# A nanobody on the helical face of a YafQ toxin

We began with this nanobody: EVQLVESGGGLVQPGRSLTLSCAASGFTSGHMKMGWYRQAPGKQRELVAAISLLGTKLADSVKGRFTISRDNAKNSIYLQMNSLRPEDTALYYCAARYYPAEPAYWGQGTQVTVSS

Its target was a YafQ family toxin from a type II toxin-antitoxin system of Bacteroidales: MKTLKITTQFKKDLKRYKNRTKVIEKLEFILGLLQNELPIPEENKPHPLTGNYRGHMECHVENDTLLIWWDKESDIIKLVRFGTHSELF

Co-folded model of the target and the binder:
């Protein structure tokens, strides 16, 4: 089991979505999988990033929203960003 | 096996306060999304409050009067109920789950009765 670390930027990103119930429910599902070290379904297209986010992981949560996390620290998953492609890139 | 134990219910006068507790045990992994539901006689069970890694949610009927909190070290959640009204009378259940697609675990419930 991994500890989820929520960054300040992730909290800010998340605030834009607090009233989007379905998005939040799907995000909670993905976070539960990460915490329990279970595979993210193929439909969420988990993959590593390149460029400025090299070493980070990304998946799709709901439609055009993305989750970016860092899992290279022992026992920790750092939640880095959440939002649409245009909001994050 | 996950077990949920509610406590803190009772008979109180209108306008008074109660704090409900729910202790979860038997965890094998992970954070659980947890919440409080209530069921009054003759009515359907309704969500009162929920708490997860991403925040809290309260039913409109209790906003401003109730708060939900969590103590992660004790795997416990609490429902602070202020300014209680007779319509808050119900059997209050704690519920928890690891994943949205799984069946929730339920406690046995604790009775809250608000009456003069």
């Amino acid at each position: 089991m991994k500890t989820l670390k929520i960054t300040t930027q992730f909290k800010k990103d998340l605030k834009r979505y607090k009233n989007r119930t379905k998005v939040i429910e799907k995000l909670e599902f993905i976070l539960g999988l990460l915490q329990n070290e279970l595979p993210i379904p193929e439909e969420n297209k988990p993959h590593p990033l390149t460029g400025n986010y090299r070493g980070h992981m990304e998946c799709h949560v709901e439609n055009d929203t993305l989750l970016i996390w860092w899992d290279k620290e022992s026992d920790i998953i750092k939640l880095v960003r959440f939002g649409t492609h245009s909001e994050l890139f | 096996e996950v077990q949920l134990v509610e406590s803190g219910g009772g008979l109180v006068q209108p306008g008074r306060s109660l704090t409900l507790s729910c202790a979860a045990s038997g965890f094998t992994s992970g954070h659980m999304k947890m919440g409080w539901y209530r069921q009054a006689p003759g009515k359907q069970r309704e969500l009162v409050a929920a708490i997860s890694l991403l925040g809290t949610k309260l039913a409109d009927s209790v906003k401003g009067r109730f708060t939900i909190s969590r103590d992660n070290a004790k795997n416990s959640i609490y429902l602070q109920m202020n300014s209680l009204r007779p319509e808050d009378t119900a059997l209050y259940y704690c519920a928890a789950r690891y994943y949205p697609a799984e069946p929730a675990y339920w406690g046995q419930g604790t009775q809250v009765t608000v009456s003069s």

Every structure here was computed, and every verdict on binding came from a predicted interface rather than a measurement. Numbering runs sequentially along each chain, without an antibody scheme.

The nanobody sat against a largely helical surface. In its CDR2, Leu54 nestled among the target's Leu14, Leu27, Glu28 and Leu31, and Leu53 rested on target Leu4. Target Glu28 also formed a hydrogen bond with binder Ser52 and a salt bridge with binder Lys33. His31 of CDR1 made a backbone hydrogen bond to target Gln35. From CDR3, Tyr99 lay across the target's Gly32, Asn36 and Leu38, while Pro100 met its Phe29.

Each mutant was compared with the parent sequence, meaning the best binder up to that point.

## 1. Positions 29, 30 and 52

The first mutant changed Ser29 to Val, Gly30 to Ser and Ser52 to Asn, and it underperformed in silico. It could not be placed reliably on the toxin. Binder residues 29 and 30 had only grazed the target, whereas Ser52 had hydrogen-bonded to target Glu28. The longer asparagine may have fitted that spot poorly, though this mutant could not separate the replacements.

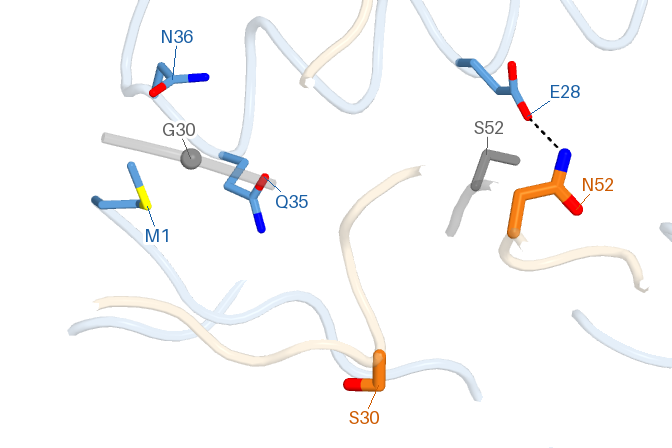
Ser52 to Asn and Gly30 to Ser, with old side chains in gray, new ones in orange, and target Met1, Glu28, Gln35 and Asn36 in blue. Throughout, dashed lines are the polar contacts of just the one model drawn; the text goes by what most predictions agree on, which may be fewer bonds.

## 2. Positions 29, 31 and 99

Next came Ser29 to Gln, His31 to Gln and Tyr99 to Gln, which left predicted binding about the same. Binder Gln31 kept the backbone bond to target Gln35, but Gln99 gave up the tyrosine's packing on target Gly32, Asn36 and Leu38. That patch apparently contributed less than its extent suggested. The parent sequence stayed.

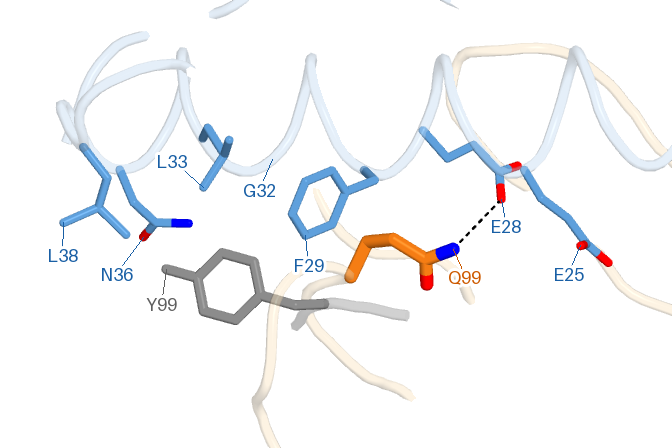
Tyr99 to Gln, with target residues including Gly32, Asn36 and Leu38.

## 3. Position 31

His31 to Trp, on its own, performed on a par with the parent sequence in silico and was not kept. The hydrogen bond to target Gln35 survived again, as one might expect of a backbone interaction, and the larger ring found no additional steady contact.

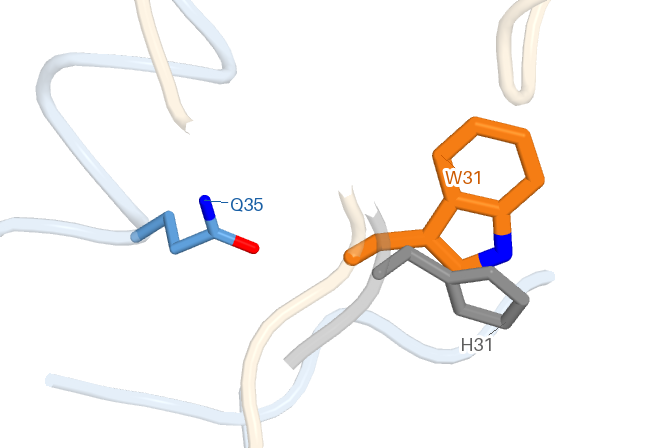
His31 to Trp beside target Gln35, with the old binder overlaid on the new pose.

## 4. Positions 31, 53 and 54

Together, His31 to Tyr, Leu53 to Phe and Leu54 to Trp were predicted to diminish binding. No dependable pose emerged. Position 31 had just tolerated a large ring, so suspicion fell on CDR2. Binder Leu54 had been closely surrounded by target Leu14, Leu27, Glu28 and Leu31, where a rigid indole may not have fitted.

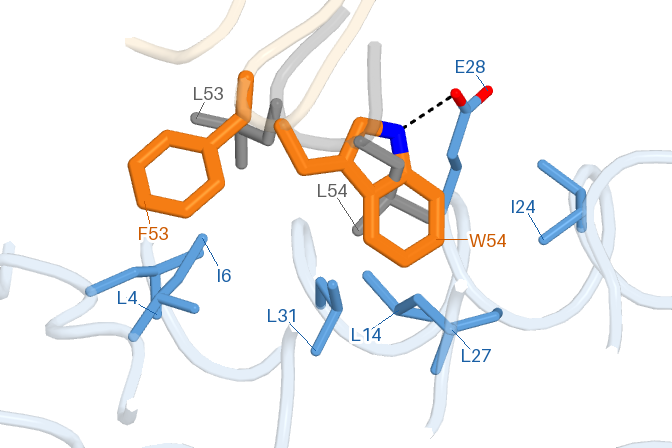
Leu54 to Trp and Leu53 to Phe, with target residues including Leu4, Leu14, Leu27 and Leu31.

## 5. Positions 29, 30 and 57

With Ser29 to Met, Gly30 to Glu and Lys57 to Asn, predicted binding hardly moved. The original CDR1 pair had brushed target Met1, and binder Lys57 had brushed target Thr21. None of the new side chains held a lasting contact, consistent with positions on the rim of the interface.

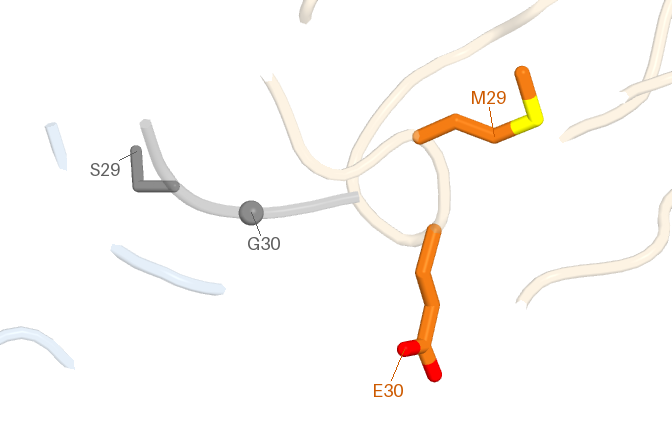
Gly30 to Glu and Ser29 to Met, with the old binder overlaid on the new pose and no target residue near enough to draw.

## 6. Position 30

Gly30 to Ser alone made no appreciable difference in silico. The serine had no stable partner, and neighboring binder His31 traded its bond to target Gln35 for packing on target Met1. So this replacement by itself did not account for the first mutant's decline.

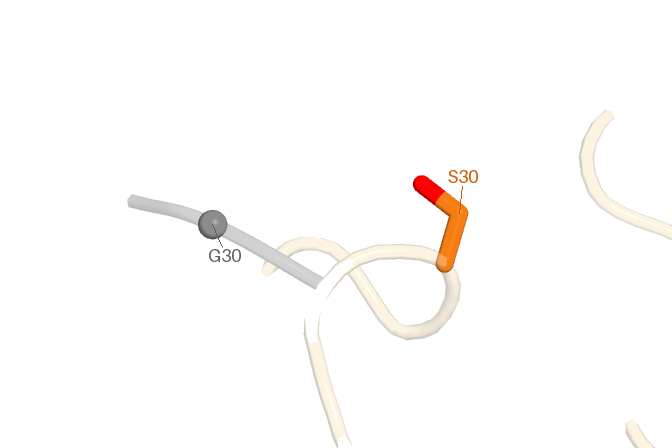
Gly30 to Ser, with the old binder superimposed on the new pose and no target residue in range.

## 7. Position 29

Ser29 to Asn was likewise predicted to be neutral. The asparagine skimmed target Met1 and Gln35, and binder His31 again lost its backbone bond without evident cost. That bond looked dispensable, and the starting design remained the parent sequence.

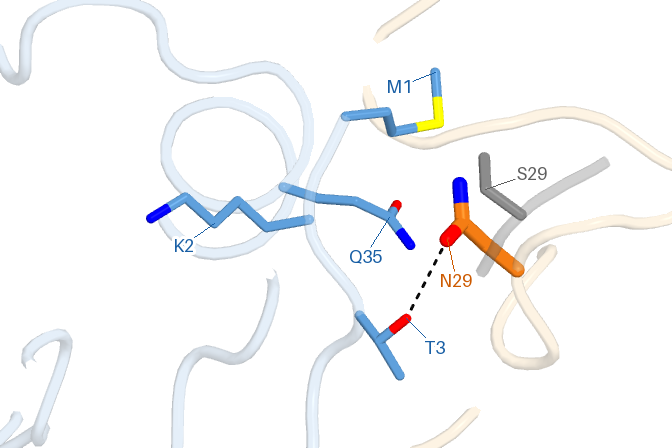
Ser29 to Asn near target Met1, Lys2, Thr3 and Gln35, with the old binder overlaid on the new pose.

## 8. Positions 53, 54 and 99

The mutant combining Leu53 to Tyr, Leu54 to Val and Tyr99 to Trp underperformed in silico, and its placement became uncertain. Valine is hydrophobic, but it is shorter than leucine and branches nearer the backbone, so it may have fallen short of the target's leucine cluster. Either new aromatic ring could also have been responsible.

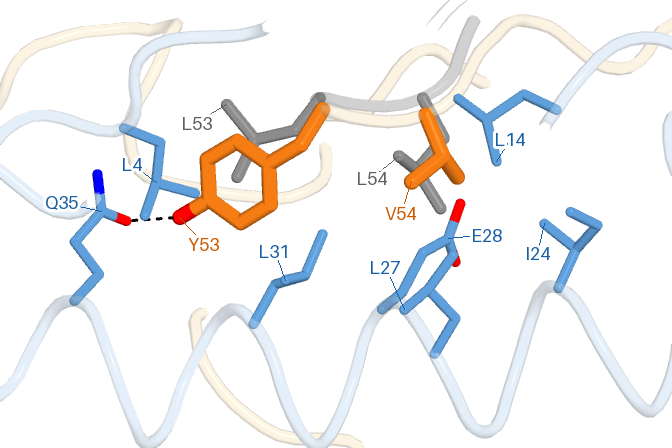
Leu54 to Val and Leu53 to Tyr, with target residues including Leu4, Leu14, Leu27 and Leu31.

## 9. Position 100

A single replacement, Pro100 to Thr, was predicted to boost binding. The proline had leaned on target Phe29, while the threonine settled against target Gly32. The pose shifted, bringing binder Tyr99 onto target Leu4 and Glu28. Glycine leaves room for a close approach to a helix, and removing proline's backbone constraint may have let CDR3 use that room differently. This mutant became the parent sequence.

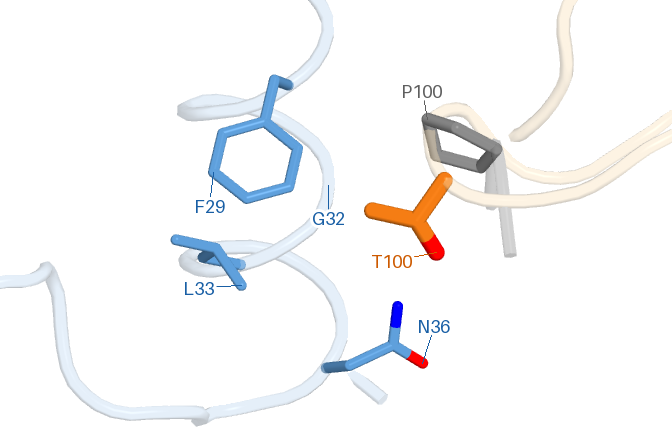
Pro100 to Thr with target Phe29, Gly32, Leu33 and Asn36, the old binder overlaid on the new pose.

## 10. Positions 53, 54 and 98

On that background, Leu53 to Val, Leu54 to Trp and Tyr98 to Glu underperformed severely in silico. In the parent sequence, Leu53 had covered target Leu4 and Ile6, Leu54 had added target Phe10 to its neighbors, and Tyr98 had rested on target Met1. The mutant had no convincing pose. Reshaping both leucines while putting a charge near a methionine plausibly spoiled this hydrophobic fit.

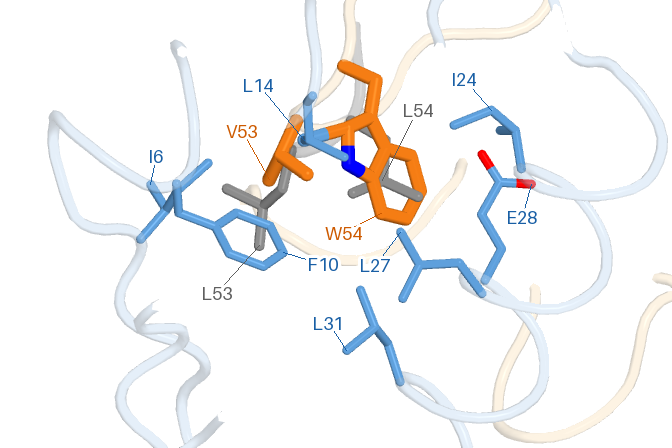
Leu54 to Trp and Leu53 to Val, with target residues including Ile6, Phe10, Leu14 and Leu31.

## 11. Positions 52, 53 and 99

Ser52 to Asn, Leu53 to Trp and Tyr99 to Ser were predicted to diminish binding sharply. Even with Leu54 intact, the nanobody could not be positioned with confidence. Tryptophan may have crowded target Leu4 and Ile6, and serine could hardly have reproduced the tyrosine's packing on target Leu4 and Glu28. Asparagine at binder position 52 was also a suspect once more.

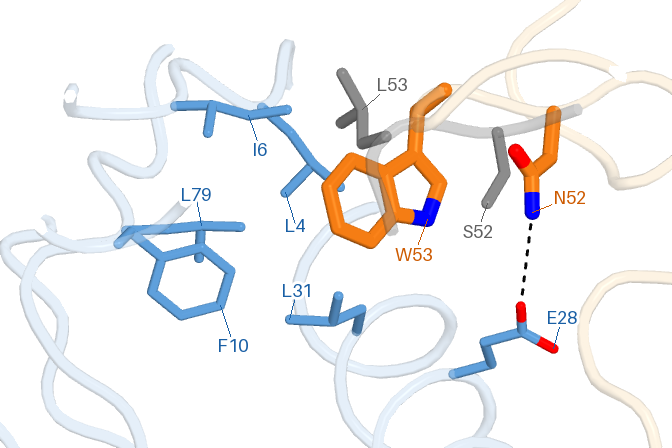
Leu53 to Trp and Ser52 to Asn, with target residues including Leu4, Ile6 and Glu28.

## 12. Positions 53, 54 and 100

Then came Leu53 to Trp, Leu54 to Ile and Thr100 to Asn, and predicted binding fell steeply. There was no trustworthy pose to inspect. Isoleucine's different branching might have mattered in the target's leucine cluster, but so might the bulky tryptophan next door, or the loss of the threonine that had met target Gly32.

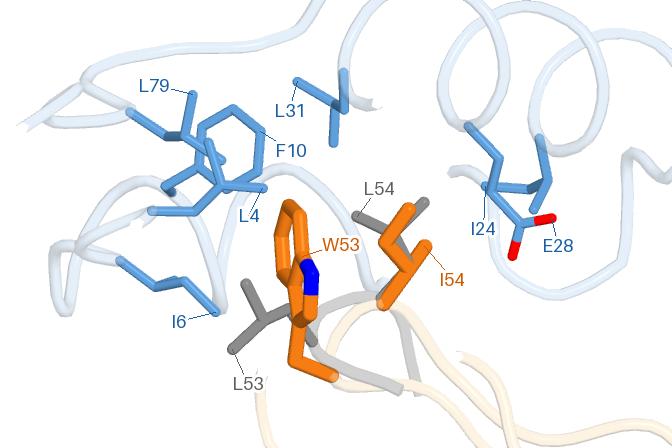
Leu54 to Ile and Leu53 to Trp, with target residues including Leu4, Phe10, Ile24 and Leu31.

## 13. Position 57

Lys57 to Gln roughly matched the parent sequence in silico and was not carried forward. Neither side chain engaged the toxin consistently, so the positive charge seemed to matter little in this pose.

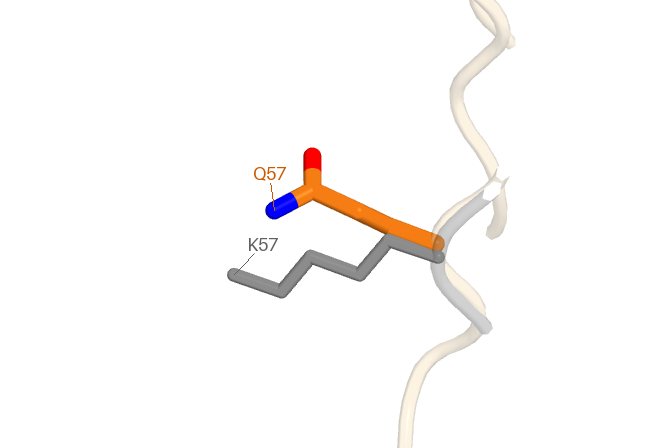
Lys57 to Gln, with no target residue close enough to appear.

## 14. Positions 33, 52 and 98

The mutant carrying Lys33 to His, Ser52 to Glu and Tyr98 to Phe underperformed by a wide margin in silico. Its pose was unresolved, but the old contacts suggested a reason. Target Glu28 lost its salt-bridge partner, binder Lys33, just as another negative charge arrived nearby at binder position 52. Dropping a hydroxyl from the ring against target Met1 seemed milder, though it was not tested alone.

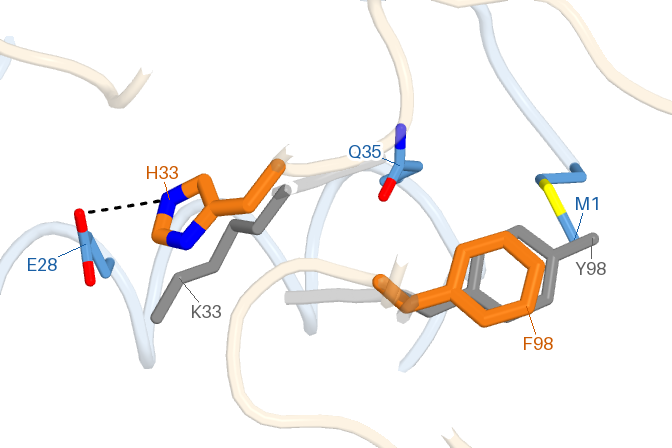
Tyr98 to Phe and Lys33 to His, with target Met1, Glu28 and Gln35.

## 15. Positions 53, 55 and 98

Leu53 to Met, Gly55 to Met and Tyr98 to Pro were predicted to boost binding greatly. In a shifted pose, binder Met53 lay against target Leu4 and Leu31, and Met55 reached target Thr21 and Ile24, where glycine had held nothing. Binder Pro98 gave up the contact with target Met1. Elsewhere, binder His31 packed against target Met1 and Gln35, and Ser52 regained its hydrogen bond to target Glu28.

The gain came even though binder Lys33 let go of target Glu28 and Leu54 left target Phe10. Flexible methionines may have followed the nonpolar surface well, but no single replacement could take the credit. All three entered the parent sequence.

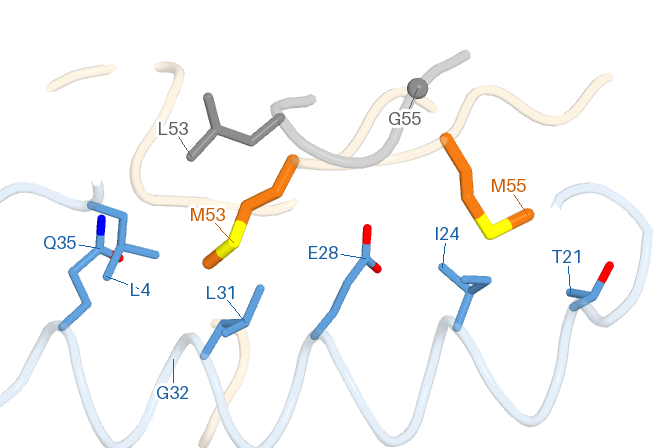
Leu53 to Met and Gly55 to Met, with target residues including Leu4, Thr21, Ile24 and Leu31.

## 16. Positions 28, 29 and 57

With Thr28 to Arg, Ser29 to Val and Lys57 to Gln, the mutant outperformed the parent sequence in silico and was kept. Neither CDR1 position touched the target steadily, before or after, and binder Gln57 only grazed target Thr21 and Glu25. These direct contacts did not explain the gain. It may have come indirectly, since binder Lys33 formed a new salt bridge with target Glu25, although binder Thr100 lost its packing on target Leu33.

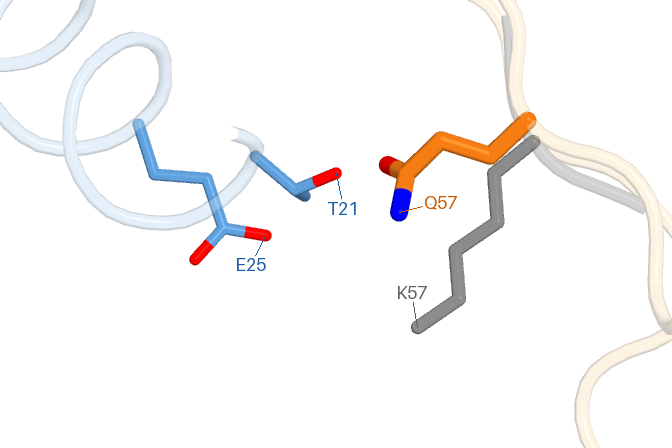
Lys57 to Gln beside target Thr21 and Glu25.

## What the target asked of a binder

That last mutant was the best overall, and it far outperformed the starting design in silico, with a confidently predicted interface. It carried Thr28 to Arg, Ser29 to Val, Leu53 to Met, Gly55 to Met, Lys57 to Gln, Tyr98 to Pro and Pro100 to Thr.

Its sequence was: EVQLVESGGGLVQPGRSLTLSCAASGFRVGHMKMGWYRQAPGKQRELVAAISMLMTQLADSVKGRFTISRDNAKNSIYLQMNSLRPEDTALYYCAARPYTAEPAYWGQGTQVTVSS

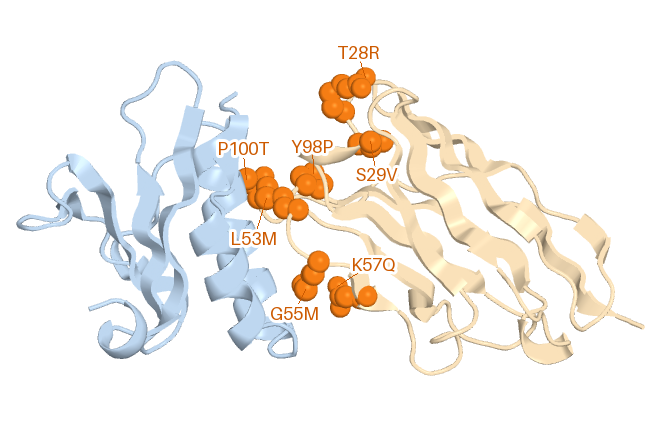
The final complex, with the target in pale blue, the binder in pale orange and side chains that differ from the start as orange spheres.

The predictions favored an interface carried by nonpolar, nonaromatic side chains in CDR2. Binder Leu54 sat among target Leu14, Ile24, Leu27 and Leu31, flanked by Met53 on target Leu4 and Leu31 and by Met55 on target Thr21 and Ile24. They also favored partners for the target's acidic residues. Target Glu28 took a hydrogen bond from the binder's small Ser52 and backbone bonds from Met53 and Leu54, with Tyr99 packed alongside, while target Glu25 paired with binder Lys33.

In CDR3, threonine was preferred over proline at position 100, perhaps through its effect on the pose, as it held no steady contact in the end. Binder positions 28 to 31 and 57 tolerated varied chemistry.

The predictions disfavored mutants that replaced binder Leu54, put an aromatic ring or valine at position 53, or exchanged Ser52 for asparagine or glutamate. Those changes always came with others, so their individual costs remained uncertain. On this evidence, the course the predictions favored was to keep Ser52, Leu54 and a positive charge at position 33, and to extend the hydrophobic contact with flexible side chains on either side of that leucine.